# A minibinder against the UPF0758 protein CLI_3057

The target is the UPF0758 protein CLI_3057 from *Clostridium botulinum*.

Target sequence: MDNNFKIKDLPKNERPQERLIRYGAEVLSNSELLAVILRTGTKNQNIMMLASSLIKETGGLDQLFNQSIEELTKIKGIGVTKAVQILALSELSKRFKTYKSGNEYKINTPLDVSNLVMEDMKYLKQEKLKILILNTKNIVKYIRDVFIGTLNSSIVHPREIFCEAIKKNGASIIICHNHPSGDPTPSKEDINITLRLKECGKLIGIDLLDHIIIGENKYVSMKEKGTI

Starting binder sequence: SFLKVIATIFEKADEFEEMVGGDDSLSIADRKRLLRAYLNENASLLDDSVERSRMKMTVSRIFNR

Backbone model:
């Protein structure tokens, strides 16, 4: 039997989007909220039927947001696209109690730096330098990419590093670079560059807070090591 | 902002579905791999450098669950 019932076939006052506009979100069921957000169903299910199935099959929003793509795609009518959209909502919801961190990226620990740049840097075939420019609240305002073949003091000049930070009115900087080997252990040159930039930052008034070396899902922080 | 990252993931996932949603020859594993690649490519088009990094981070968290 074809049970493809369109949302437009409902009375206007029963449609989730109209109920949201008229009465606000607090009167909508979890299924109605999902329907508004996901918007479209399948050929065989309207979006209200699909949203209800999601809640029923997972046991609630909390359980829905804890699924994997593999688990969600086992639910009839849920392909990879909708699964990814549901999990994007999960990521957004996790940041609710850290709202200020959610819209802005604040650095509290070396791990925060690693989390920001790891996916961009861990598999690079050549060494690449990123410069993170922070404001007085340690919020990352700008990231500058620099391509290098080998990191050494003759290539990494303080004037090049701090020029961008000055242009962007940065309060401080963090530098990140990757080791293509996957091993984040600092070389002697990595240490020398860190110490040089730290001293330059003191003189310029734009402190080097850390130097993070990225390996394959691993990092080393010069600050954690005590180098700076 | 992070809201722009989430909105971008939503919009680009819809675009991907428009392009390949009717191709029954693609397995779920193929669609997962292709969508991940598509989202990562589209992160490079964001003007804000912090948003680009956060999108790649968020995509990784979604796909590595």

All structures and binding outcomes described here are computed predictions, not measurements.

## The binder's tail and the flanking helices

Trial 1 makes R31M+R65A. The binder's Arg31 rests on target Val80, while its terminal Arg65 lies against Ser68 and Leu87 and hydrogen-bonds to Ser90 and the target's Phe65 backbone. The modelled interaction gets weaker, so the starting design remains the current lead. Met31 still meets Val80, but Ala65 only grazes Ser68, making the tail's lost hydrogen bonds a likely cause.

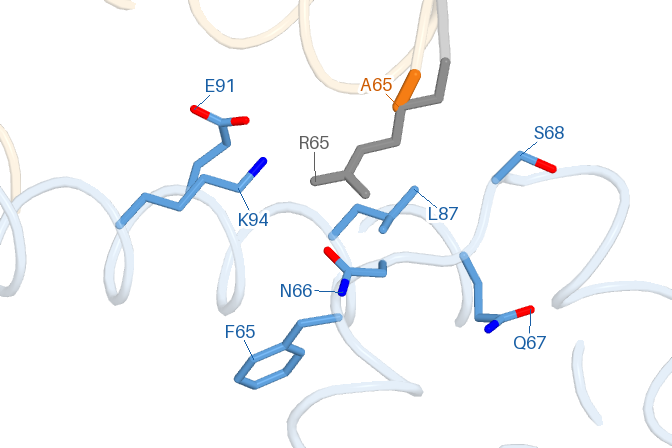
R65A near target Phe65, Ser68 and Leu87, with the old side chain gray, the new one orange and target residues blue. Here and below, any dashes link polar atoms that lie close in one sampled model; some don't hold up in repeat predictions, and the text doesn't count them.

Trial 2, I6V+A13Q+M57N, alters binder Ile6, which touches target Ala88 and Leu92; Ala13, which touches Gln85; and Met57, which touches Tyr105 and Asn115. The modelled interaction becomes much weaker. The binder cannot be placed reliably, so there are no new contacts to interpret, though reduced nonpolar surface at positions 6 and 57 may contribute.

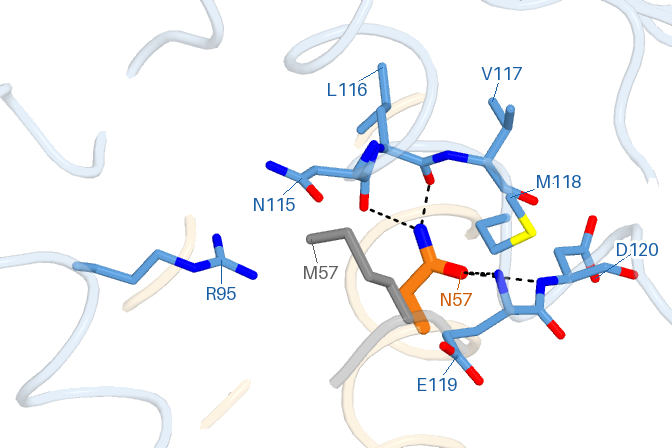
M57N with target Arg95 and the stretch from Asn115 to Asp120.

In trial 3, S49N+M57D replaces binder Ser49, hydrogen-bonded to the target's Ile143 backbone, and Met57, beside target Tyr105 and Asn115. Predicted strength is about the same, and the changes are not kept. Neither new residue holds a steady contact, while binder Phe16 and Leu35 now reach target Thr81. The original contacts appear dispensable, or their loss is offset elsewhere.

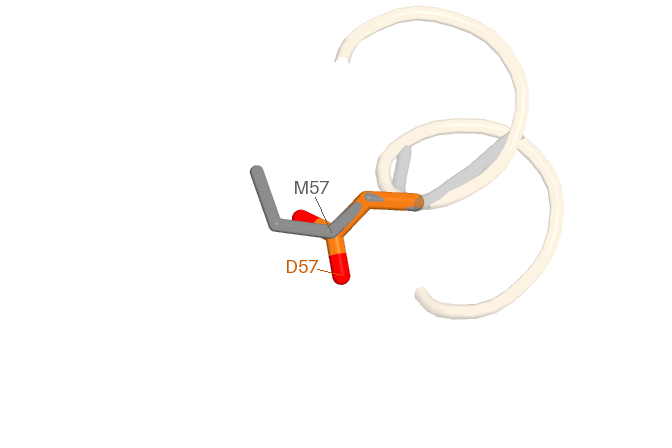
M57D, with the old binder laid onto the new pose and no target residue near enough to draw.

Trial 4 brings V50I+S53Y to the binder's third helix, where Val50 nestles against target Val140, Tyr142 and Ile143, and Ser53 meets target Leu116. A much weaker modelled interaction results. No dependable pose emerges, so contacts cannot explain why, although the larger side chains may lack room.

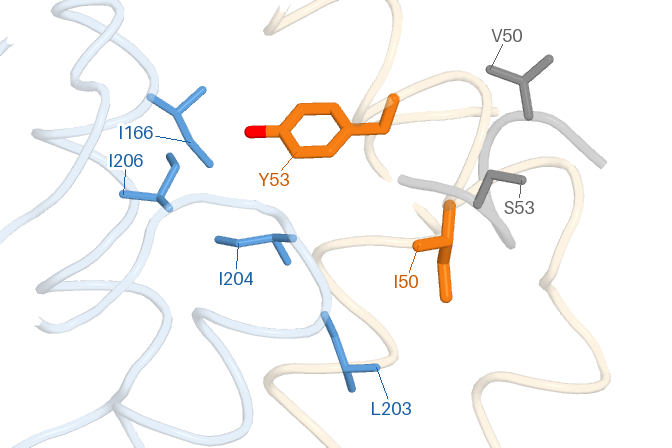
V50I+S53Y near target Ile166, Leu203, Ile204 and Ile206, with the old binder laid onto the new pose.

Trial 5 combines F10D+K32N+F63Y. Binder Phe10 sits among target Ile37, Gln85, Ala88 and Leu89. Binder Lys32 touches Ile69 and Val80 and forms a salt bridge with Glu70, and binder Phe63 covers Ile69 and Val84. The modelled interaction weakens sharply, leaving the starting design as the current lead. The new pose is uncertain. Putting aspartate into a largely nonpolar patch is plausibly costly, but no single change can be blamed.

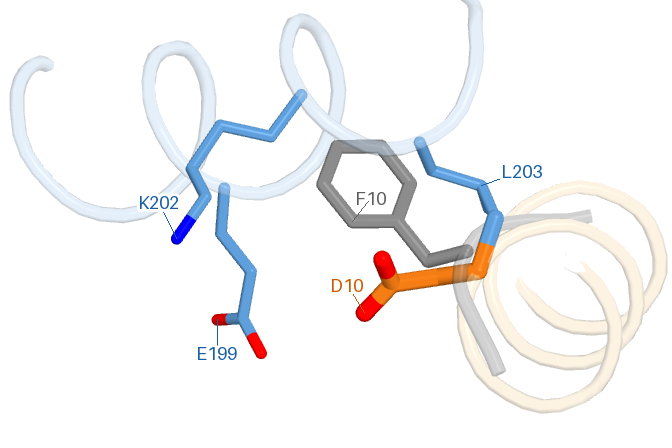
F10D near target Glu199, Lys202 and Leu203, with the old binder laid onto the new pose.

## Around the target's Arg95, Val80 and Ile143

Trial 6 makes G22D+L35M+R54I. Binder Gly22 is in a loop with no steady target contact, and Leu35 lies on target Val80 and Val84. Binder Arg54 touches Tyr105 and hydrogen-bonds to the Gly102 backbone, close to the target's Arg95. The modelled interaction gets stronger, and this design becomes the current lead.

On the binder, Asp22 stays free, Met35 meets Val80 and Thr81, and Ile54 keeps the Tyr105 contact. Relieving repulsion between the arginines probably outweighs the lost hydrogen bond, though the trial does not isolate that change.

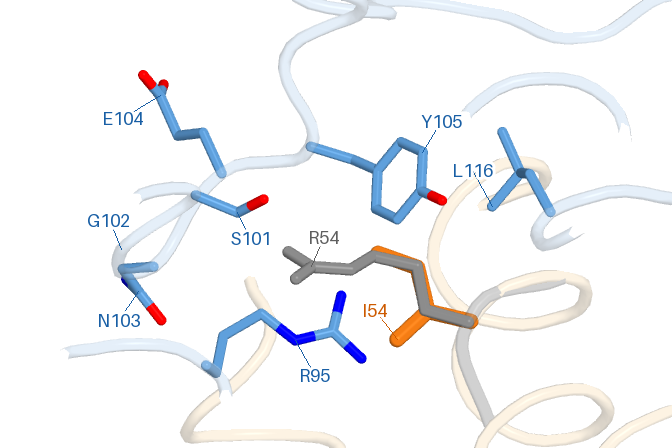
R54I among target Arg95, Gly102, Asn103 and Tyr105.

Trial 7 introduces M35Y+K56Y+R65K. Binder Met35 touches target Val80 and Thr81, and Lys56 pairs with target Asp120. Binder Arg65 has its original contacts plus a salt bridge to Glu91. Compared with the current lead, the modelled interaction is weaker.

Lys65 keeps the backbone hydrogen bond but loses target Ser90 and Glu91, and Tyr56 touches target Glu119 and Asp120 without a salt bridge. Tyr35 adds target Val84, while the binder's first helix loses its hydrogen bonds to Gln85. Any of these polar losses could contribute.

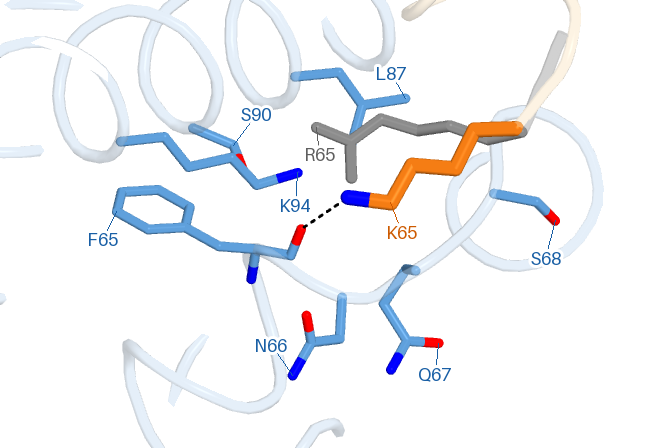
R65K beside target Phe65, Asn66, Ser90 and Lys94.

In trial 8, E17Q+S49D+S53A changes binder Glu17, hydrogen-bonded to target Thr81; Ser49, bonded to the Ile143 backbone; and Ser53, against Leu116. The modelled interaction holds about level, and the current lead stays. All these contacts survive, and Asp49 adds a salt bridge to target Arg144 and a contact with Tyr142. The charge pair may gain little over what its partners already receive from water.

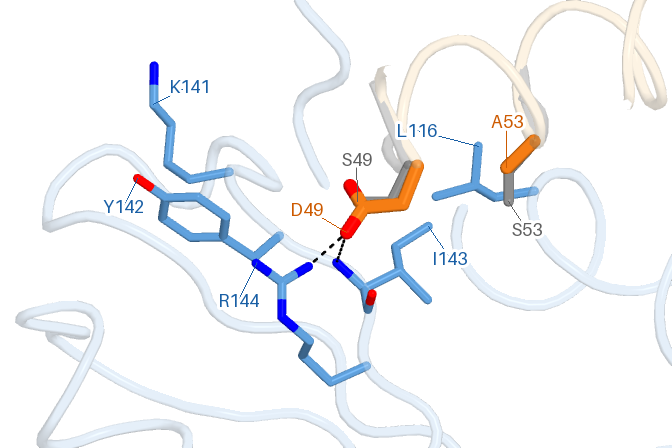
S49D+S53A with target Leu116, Tyr142, Ile143 and Arg144.

Trial 9 places I28W+M35W in the binder's second helix, where Ile28 meets target Thr73 and Met35 meets Val80 and Thr81. The modelled interaction gets much weaker.

Trp28 spreads over target Glu70, Thr73 and Val80, hydrogen-bonding to Thr73, and Trp35 adds Val84. However, binder Phe10 loses Ala88, and both it and binder Asp14 lose their hydrogen bonds to Gln85. The same losses accompany Tyr35 in trial 7, suggesting that a ring at position 35 displaces the first helix.

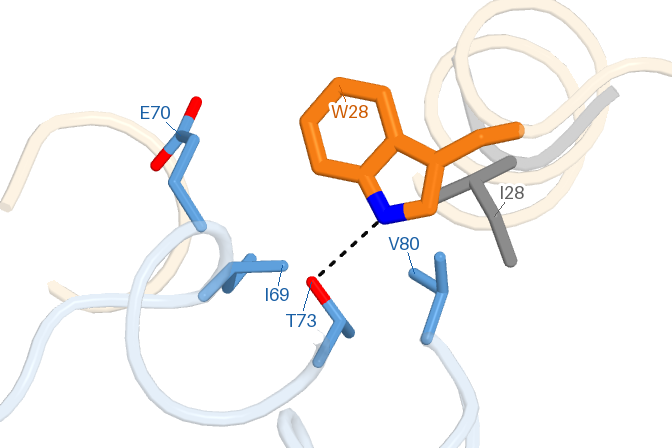
I28W with target Ile69, Glu70, Thr73 and Val80.

Trial 10, R31K+S53A+I54Q, replaces binder residues that touch target Val80, Leu116 and Tyr105, respectively. Predicted strength is essentially unchanged, so the trial 6 design remains the current lead. Lys31 only brushes Val80, Ala53 retains Leu116, and Gln54 keeps Tyr105 while hydrogen-bonding to target Arg95. This suggests that avoiding positive charge at position 54 matters more than being nonpolar.

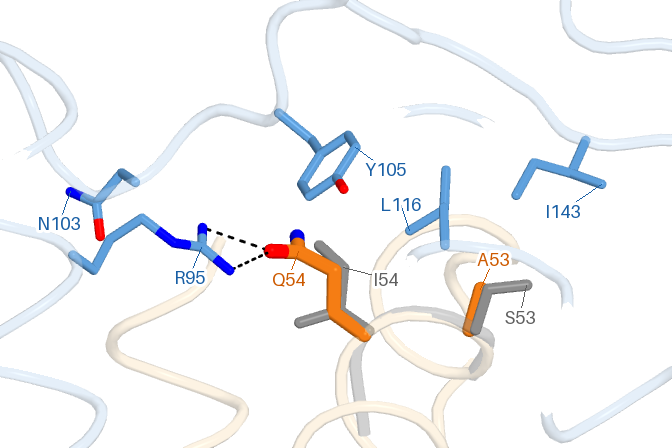
I54Q+S53A near target Arg95, Tyr105 and Leu116.

## Along the target helix from Val80 to Arg95

Trial 11 makes F10L+E17F+R61L. Binder Phe10 occupies the patch of target Ile37, Gln85, Ala88 and Leu89; Glu17 hydrogen-bonds to target Thr81; and Arg61 lies against target Glu91. The result is a much weaker modelled interaction. Leu10 reaches only Gln85, Phe17 touches Thr81 without a hydrogen bond, and Leu61 stays on Glu91. An underfilled nonpolar patch is a likely cause, though the other changes may share the cost.

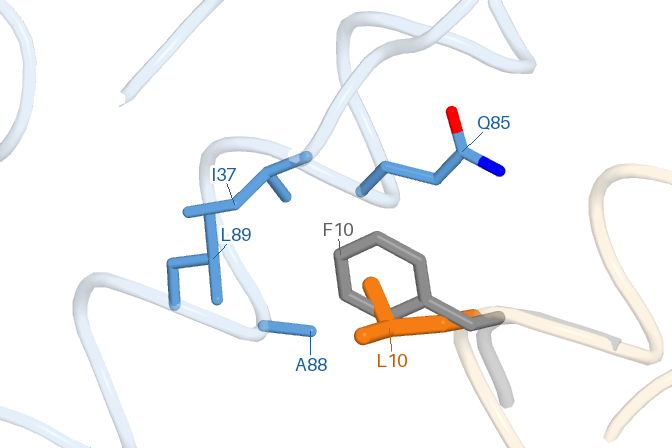
F10L facing target Ile37, Gln85, Ala88 and Leu89.

Trial 12 is F10W+R36Y+S60G. Binder Phe10 sits in that same patch, while Arg36 skims target Glu119 and binder Ser60 hydrogen-bonds to it. The modelled interaction is about as strong as before, and the changes are left behind. Trp10 retains target Ile37, Gln85 and Leu89, while Tyr36 and Gly60 hardly reach Glu119. A large ring seems to cover the patch as leucine does not, and the Ser60 hydrogen bond appears expendable.

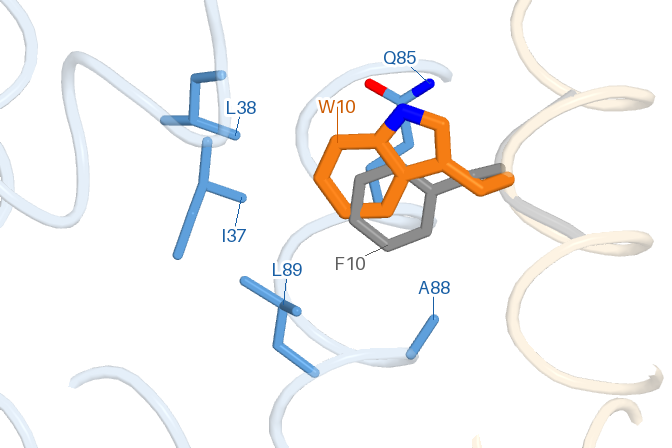
F10W facing target Ile37, Leu38, Gln85, Ala88 and Leu89.

In trial 13, R31K+R61N replaces binder arginines that rest on target Val80 and Glu91, respectively. The modelled interaction strengthens, and both changes enter the current lead. Lys31 keeps Val80, and Asn61 adds a hydrogen bond to Glu91. That bond is a plausible source of the gain, since R31K also appears in the neutral trial 10, but neither change is tested alone.

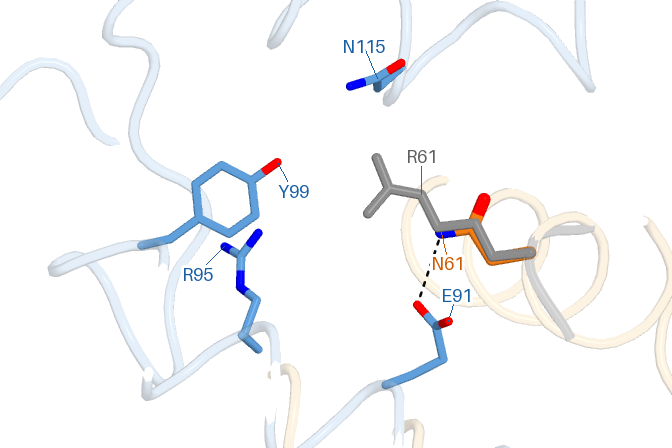
R61N with target Glu91, Arg95, Tyr99 and Asn115.

Trial 14 combines F16W+M35L+I54M. Binder Phe16 grazes target Thr81, Met35 touches Val80 and Thr81, and Ile54 leans on Tyr105. The modelled interaction gets stronger, and all the changes are carried forward.

Trp16 still only grazes Thr81, the restored Leu35 covers Val80 and Val84, and Met54 keeps Tyr105. Binder Ile28 also reaches Val80. A closer nonpolar fit around the target's valines may help, but the contacts do not single out one change.

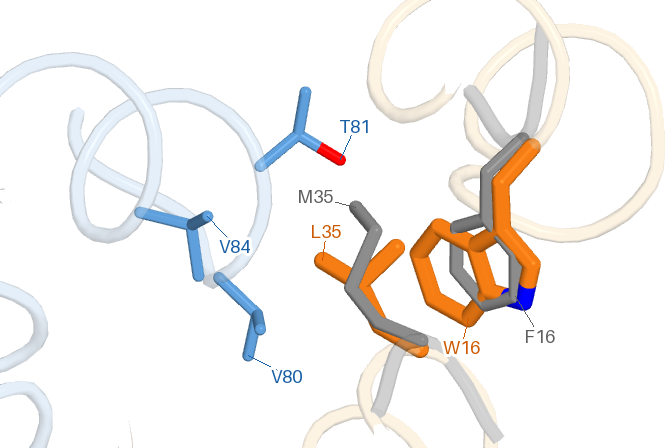
M35L+F16W beside target Val80, Thr81 and Val84.

## The interface as a whole

The best design comes from trial 14, and its modelled interaction is much stronger than the starting design's, with a confidently predicted interface. It carries F16W+G22D+R31K+R54M+R61N, position 35 having returned to leucine.

Final binder sequence: SFLKVIATIFEKADEWEEMVGDDDSLSIADKKRLLRAYLNENASLLDDSVERSMMKMTVSNIFNR

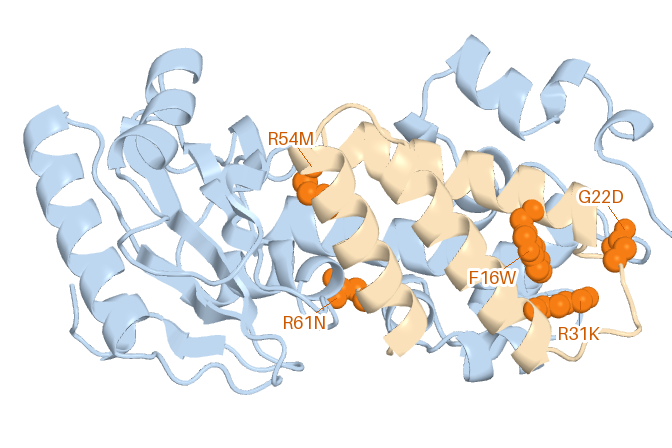
The final complex, with the target pale blue, the binder pale orange and side chains that differ from the start as orange spheres.

The predictions favor nonpolar cover along the target helix from Val80 to Leu92, supplied by binder Phe2, Leu3, Ile6, Ile62 and Phe63, an aromatic ring at position 10, and leucine or methionine at 35. Around this core they favor polar partners: binder Asp14 for target Arg39 and Gln85, glutamate or glutamine at 17 for Thr81, asparagine at 61 for Glu91, and arginine at 65 for Ser90, Glu91 and the Phe65 backbone. Binder position 54 suits an uncharged side chain that reaches target Tyr105, while positions 49 and 60 appear tolerant.

The predictions disfavor designs with bulky rings at binder positions 28 and 35, enlargement of 50 and 53 together, a smaller nonaromatic residue at 10, or alanine or lysine at 65. Because the changes come in groups, these preferences remain inferences. Added contacts seem to offer little when they cost the first helix its hold on target Gln85 and Ala88.